# Designing a minibinder around a tryptophan on a β-strand

A tryptophan on an accessible β-strand marked the centre of this site, offering both a broad indole ring and backbone groups free to pair with another strand. It belonged to the target, a CobQ/CobB/MinD/ParA nucleotide binding domain-containing protein from Flavobacterium.

Target sequence: MSTIIGIWNASGKGKSSSILSLANFLMSTYASHRVVHCNKNPSALTIDFRLILEIKGKIYALESMGDPNSGLERRLDDIMVTFKPDVLVCATRTRGNTVLAVQNIKAKYSSDLIWSSTYQTSHSHTLVNDAKAEHLHDLMRKLSLI

Starting minibinder, 71 residues: QIDVFFAESPETGKVKPILLAPGGKFISNVADYKFSKADLKDLKKAYKQVKQPKLKKALAEQIKEVEKQLQ

Here is the predicted structure of the unmutated complex.
């Protein structure tokens, strides 16, 4: 059983940056992690990355790009087939084809689905993104996903 | 600040809000947590940002319960 965590918001509202903060949080918190795959340098990640981590025998996939017409459904399906992640974190807009893409992947793989949004911020983006990453990790801990 | 997650059942598609209070405390039932007016403001702010109808409906029901507690 896989769990999908969908991070939704409008364009430019911190979805990819929050997923980036989560990637860095996981790698720093779990020293035993193994980078299974990354399309960028995992020691110097930038937004719009794909990172597959193994932590204590479980696979965590983080797909940070969720723009419309970016082929999100195909990209998520490729991740599910290739890496069989226990947890897949991805980004969508607030509605429309990217939300449908996540729903289709959930249905195809009979996954649990959890939705969250990024904070709307008047504060430092770094602080807000890091706070979101901590909350996502707290959720994963509570649900025994990590 | 209270963070809001939404769990969708794989079997039924029904949505349940999951609330995370400061300090890492998850709230399953409104009766088990003493909400403040600031907490309610956070929930209403989240409600304005939610666009998926099923998520918005589920959060509205939660907000009504919190409002009853604060009466």
């Amino acid at each position: 059983m896989s769990t999908i965590i969908g991070i939704w918001n409008a364009s430019g509202k911190g979805k990819s940056s929050s997923i980036l903060s989560l990637a860095n949080f996981l790698m720093s918190t779990y020293a035993s992690h193994r980078v299974v795959h990354c399309n960028k340098n995992p020691s110097a990640l930038t937004i719009d990355f794909r990172l597959i981590l193994e932590i204590k025998g479980k696979i965590y996939a983080l797909e940070s790009m969720g723009d419309p017409n970016s082929g999100l459904e195909r990209r998520l399906d490729d991740i599910m087939v290739t890496f069989k992640p226990d947890v897949l974190v991805c980004a969508t807009r607030t509605r429309g084809n990217t939300v449908l893409a996540v729903q289709n992947i959930k249905a195809k793989y009979s996954s649990d689905l959890i939705w969250s949004s990024t904070y709307q911020t008047s504060h430092s983006h770094t602080l807000v993104n890091d706070a979101k990453a901590e909350h996502l990790h707290d959720l994963m801990r509570k649900l025994s996903l990590i | 600040q209270i963070d809001v997650f939404f769990a969708e059942s794989p079997e039924t598609g029904k949505v349940k809000p999951i609330l995370l209070a400061p300090g890492g405390k998850f709230i399953s039932n409104v009766a088990d947590y003493k909400f403040s007016k600031a907490d309610l403001k956070d929930l209403k702010k989240a409600y304005k940002q939610v666009k998926q109808p099923k998520l918005k409906k589920a959060l509205a029901e939660q907000i009504k319960e919190v409002e009853k507690q604060l009466q």

The binder's first strand paired with target Leu113 and Trp115. Binder Phe5, Leu20 and Phe26 met the target helix bearing His135 and Leu139, while binder Gln52 and Leu55 lay against the tryptophan.

All structures and effects on binding described here were computed, not measured in a laboratory. Each design made one change to the template, meaning the best design up to that point.

## Design 1: P10A

Binder Pro10, in the loop after the first strand, rested against target Asp112. For the P10A variant, the predicted strength of binding grew, and it became the template. Alanine touched target Ser111 as well as Asp112 and made a backbone hydrogen bond to the latter, although binder Glu8 lost its salt bridge to target Lys106. Proline has a constrained backbone and no amide hydrogen, so its removal probably let the loop settle into this bond.

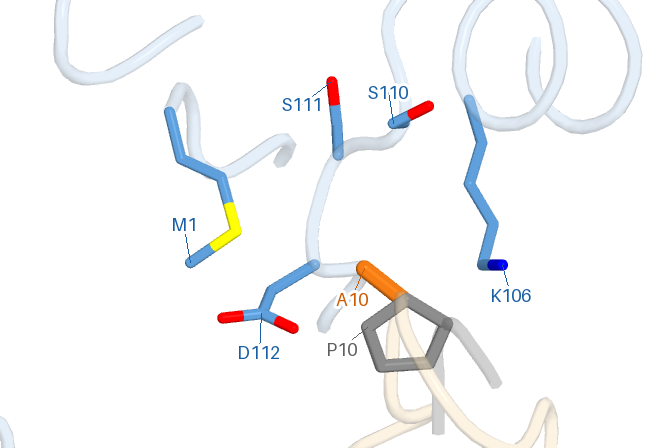
P10A near target Ser111 and Asp112, with the old side chain gray, the new one orange and target residues blue. These views use one predicted model apiece and draw its polar contacts as dashes; a bond that most other predictions lack is treated as absent in the text.

## Design 2: F26L

Phe26, on the binder's third strand, covered Asp138, Leu139 and Lys142 of the target helix. The modelled consequence of F26L was preserved binding, and the template stayed. Leucine kept only the Lys142 contact, while neighbouring contacts shifted, with binder Phe5 reaching target Leu136. A smaller hydrophobic residue apparently sufficed.

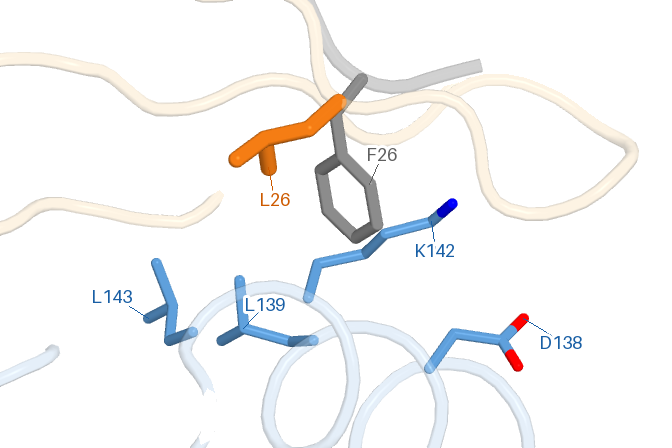
F26L beside target Asp138, Leu139 and Lys142.

## Design 3: L20I

Leu20, on the binder's second strand, leaned on target His135. When the binder carried L20I, its predicted affinity fell, and the change was dropped. Isoleucine only grazed the histidine. Branching nearer the backbone may have made that ring harder to reach in this template.

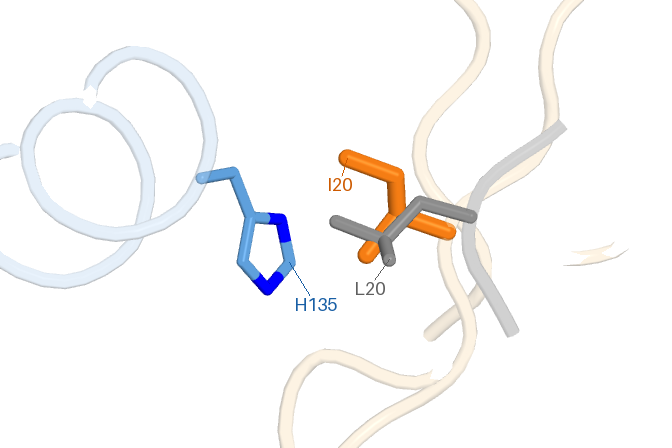
L20I beside target His135.

## Design 4: Q52M

Binder Gln52 lay in a loop against target Val99 and Trp115. Q52M left the computed stability of the complex essentially unchanged and was not kept. Methionine retained both contacts and added target Trp8, so the extra nonpolar contact brought no evident benefit.

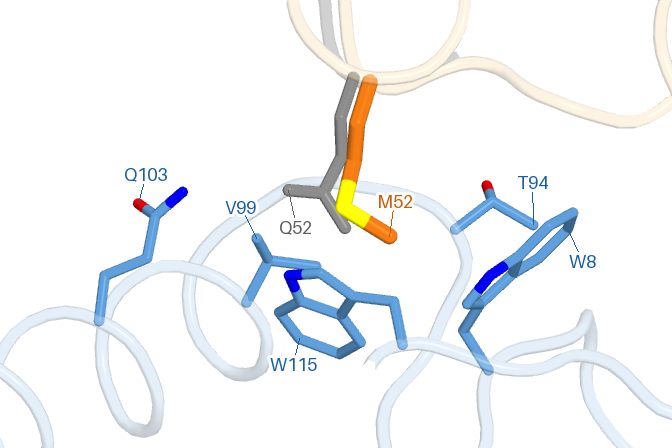
Q52M among target Trp8, Val99 and Trp115.

## Design 5: E8K

Binder Glu8 paired its backbone with target Leu113, hydrogen-bonded to Gln103 and touched Lys106. For the E8K variant, the predicted strength of binding shrank sharply, and glutamate stayed. No reliable bound arrangement emerged. A positive charge beside target Lys106, together with the loss of a hydrogen-bond acceptor, was a plausible cause.

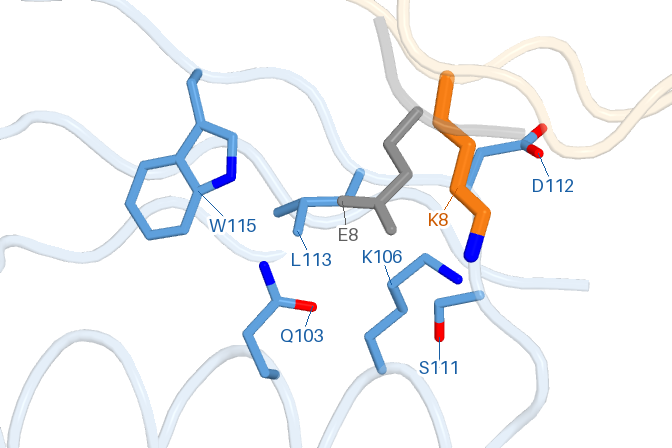
E8K laid onto the template's pose, near target Gln103, Lys106 and Leu113.

## Design 6: Q49L

Gln49, in the binder's first helix, only brushed target Trp8. The expected consequence of Q49L was preserved binding, so the template stood. Leucine rested on target Gln120 instead, suggesting a peripheral position where neither contact mattered much.

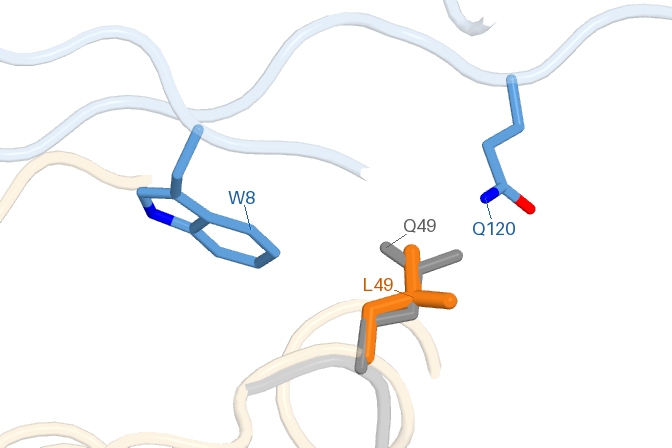
Q49L near target Trp8 and Gln120.

## Design 7: E8F

This change put an aromatic ring in place of binder Glu8, which contacted target Gln103, Lys106 and Leu113. With E8F, the binder's modelled affinity fell steeply, and the design was set aside. The binder could not be placed with confidence. As phenylalanine is neutral, repulsion could not explain both losses at this position; the carboxylate itself probably mattered.

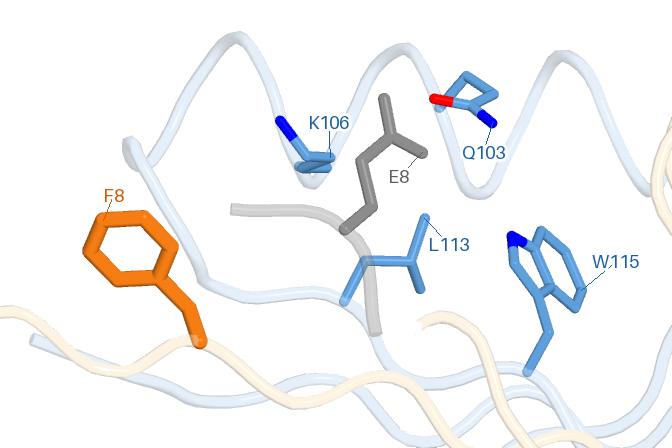
E8F superposed on the template's pose, near target Gln103, Lys106 and Trp115.

## Design 8: F6V

Binder Phe6 met target Trp115 through both side-chain packing and a hydrogen bond between backbones. F6V was predicted to destabilize the complex greatly and was discarded. Valine kept the backbone bond but lost the packing, while binder Gln52 gained a hydrogen bond to target Gln103. The short, β-branched side chain may have filled the space beside the indole poorly.

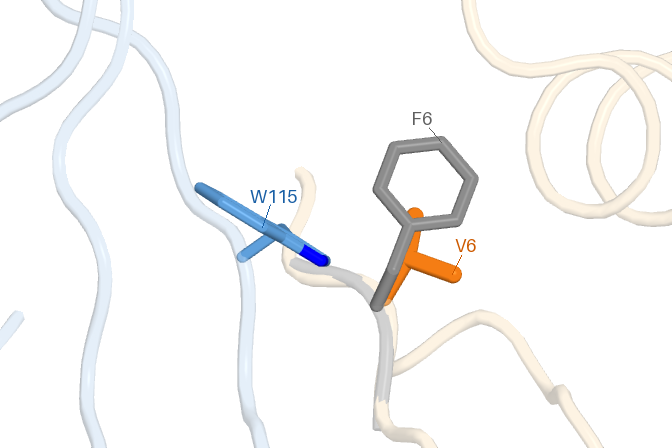
F6V beside target Trp115.

## Design 9: D3L

Binder Asp3 formed a salt bridge with target Lys132 and hydrogen bonds with Tyr119 and His135. For the D3L variant, the computed strength of binding persisted, and the template remained. Leucine lost these polar links but, like aspartate, lay against Tyr119; binder Phe5 also lost touch with target Ile114 and His135. Hydrophobic contact with the tyrosine may have compensated.

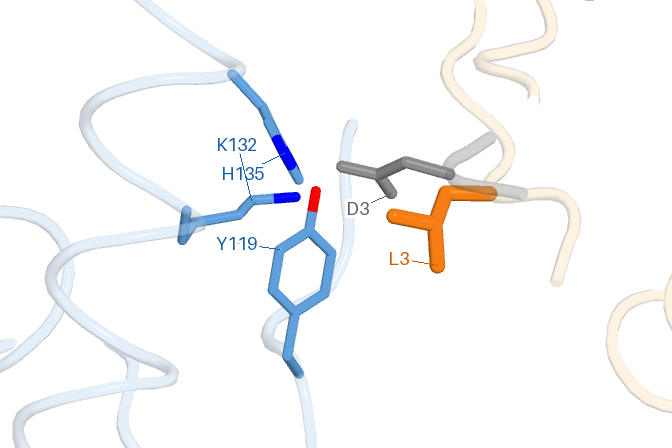
D3L among target Tyr119, Lys132 and His135.

## Design 10: F6L

Leucine replaced binder Phe6, whose ring and backbone both engaged target Trp115. The predicted consequence of F6L was strengthened binding, making P10A+F6L the template. Like valine, leucine kept only the backbone bond, and binder Gln52 bonded to target Gln103. This time, however, binder Glu8 left target Lys106 to touch and hydrogen-bond with Trp115. Leucine perhaps made room for the glutamate while filling more space than valine.

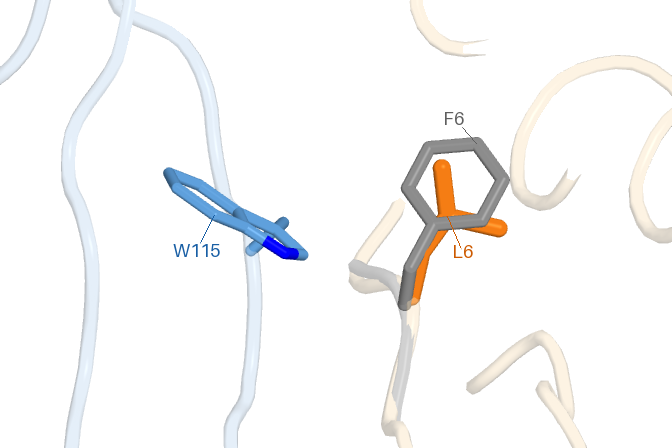
F6L beside target Trp115.

## Design 11: A10P

Binder Ala10, which touched target Ser111 and made a backbone hydrogen bond to Asp112, reverted to proline. Once the binder carried A10P, its expected affinity fell a long way, so alanine was retained. The prediction gave no dependable complex, suggesting that the benefit of binder Leu6 relied on the loop contact that alanine allowed.

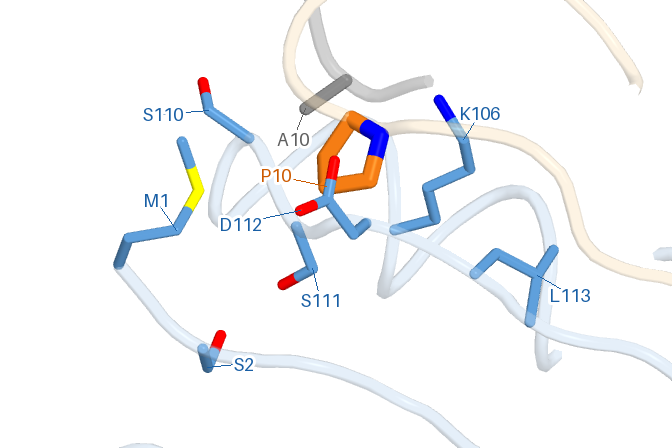
A10P laid onto the template's pose, near target Ser111, Asp112 and Leu113.

## Design 12: F5R

Binder Phe5 bridged the target's strand, at Ile114 and Ser116, and its helix, at His135 and Leu139. F5R severely destabilized the modelled complex and was rejected. No trustworthy pose remained, probably because this largely nonpolar groove could not accommodate a charged guanidinium group.

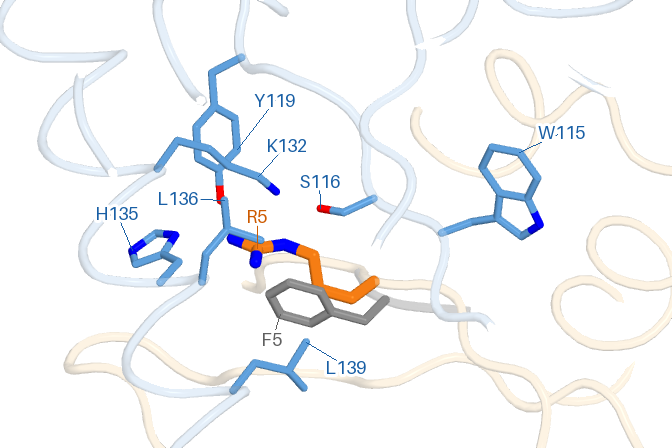
F5R superposed on the template's pose, near target Ser116, His135 and Leu139.

## Design 13: F26Q

Glutamine replaced binder Phe26, which lay across target Asp138, Leu139 and Lys142. For the F26Q variant, the predicted strength of binding shrank drastically, and phenylalanine stayed. Glutamine touched only Lys142, and binder Leu20 shifted from target His135 to Asp138 and Leu139. Leucine at position 26 had given up the same contacts without penalty, so polarity was a likelier culprit than size.

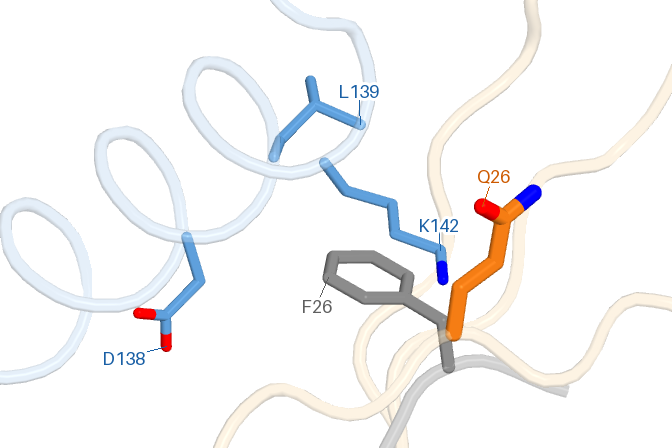
F26Q beside target Asp138, Leu139 and Lys142.

## Design 14: L20I

Binder Leu20 still leaned on target His135 when this change was repeated on the P10A+F6L template. With L20I, the computed affinity held steady, and the change was not adopted. Here isoleucine maintained the histidine contact, which may explain the difference from design 3. Elsewhere, binder Val4 gained backbone hydrogen bonds to target Ser116 and Tyr119, while binder Glu8 lost its hold on target Trp115.

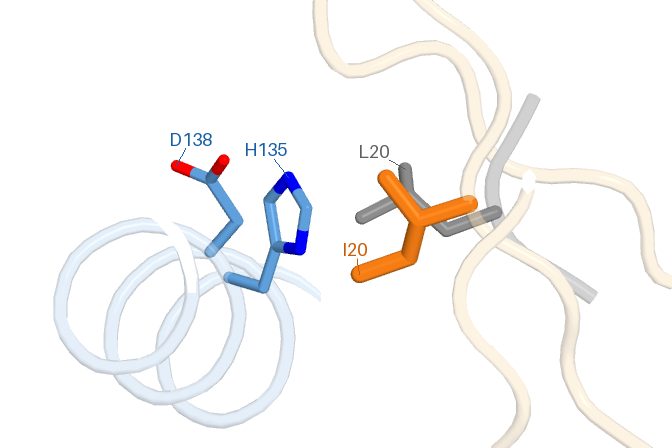
L20I beside target His135 and Asp138.

## Design 15: D3F

Binder Asp3 rested on target Tyr119 and held polar links to Lys132 and His135. D3F was predicted to destabilize the complex profoundly, so aspartate remained. The binder's placement became uncertain. Since leucine had been tolerated, albeit on an earlier template, the rigid ring's bulk seemed a better explanation than the lost charge.

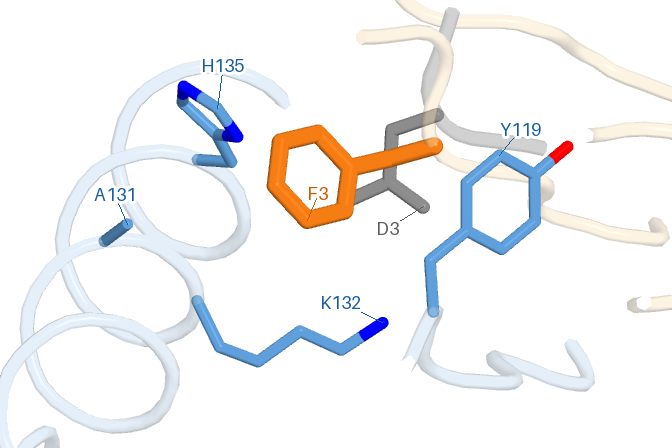
D3F laid onto the template's pose, near target Tyr119, Lys132 and His135.

## Design 16: L6M

Binder Leu6 contacted target Trp115 only through their backbones. The modelled consequence of L6M was preserved binding, and leucine was kept. Methionine made the same bond, and its similar volume probably filled the space equally well.

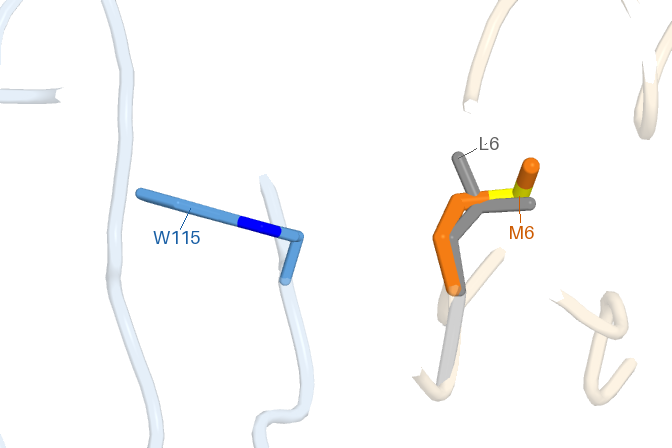
L6M beside target Trp115.

## The resulting design: P10A+F6L

The best design was design 10, P10A+F6L. It was predicted to bind far better than the starting minibinder, with a confidently modelled interface.

Final sequence: QIDVFLAESAETGKVKPILLAPGGKFISNVADYKFSKADLKDLKKAYKQVKQPKLKKALAEQIKEVEKQLQ

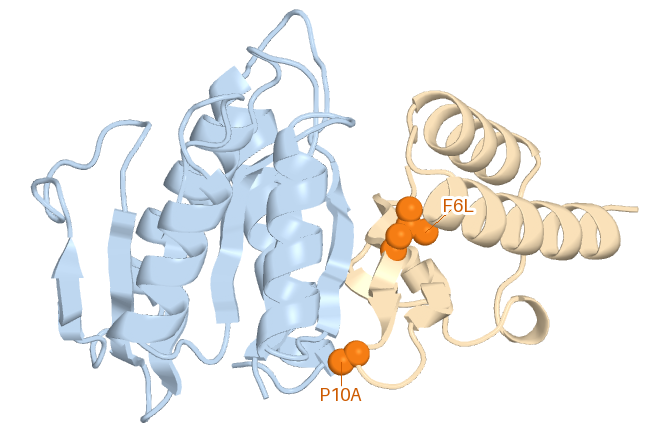
The whole final complex, with the target pale blue, the binder pale orange and the side chains changed by P10A+F6L as orange spheres.

## What this target wants from a binder

The predictions favored a binder strand paired with target Leu113 and Trp115, followed by a loop able to hydrogen-bond to target Asp112, with alanine rather than proline at binder position 10. Beside the tryptophan, position 6 did best with leucine or methionine, less well with phenylalanine and poorly with valine. Position 8 favored glutamate, which could accept a hydrogen bond from target Gln103 or Trp115, far above lysine or phenylalanine.

Against the target helix, the predictions favored a hydrophobic binder face: phenylalanine at 5, phenylalanine or leucine at 26, and leucine at 20, where tolerance of isoleucine depended on the template. They argued against arginine at 5 and glutamine at 26. Position 3 accepted aspartate or leucine but not phenylalanine, and greater hydrophobicity at 49 or 52 brought no predicted gain.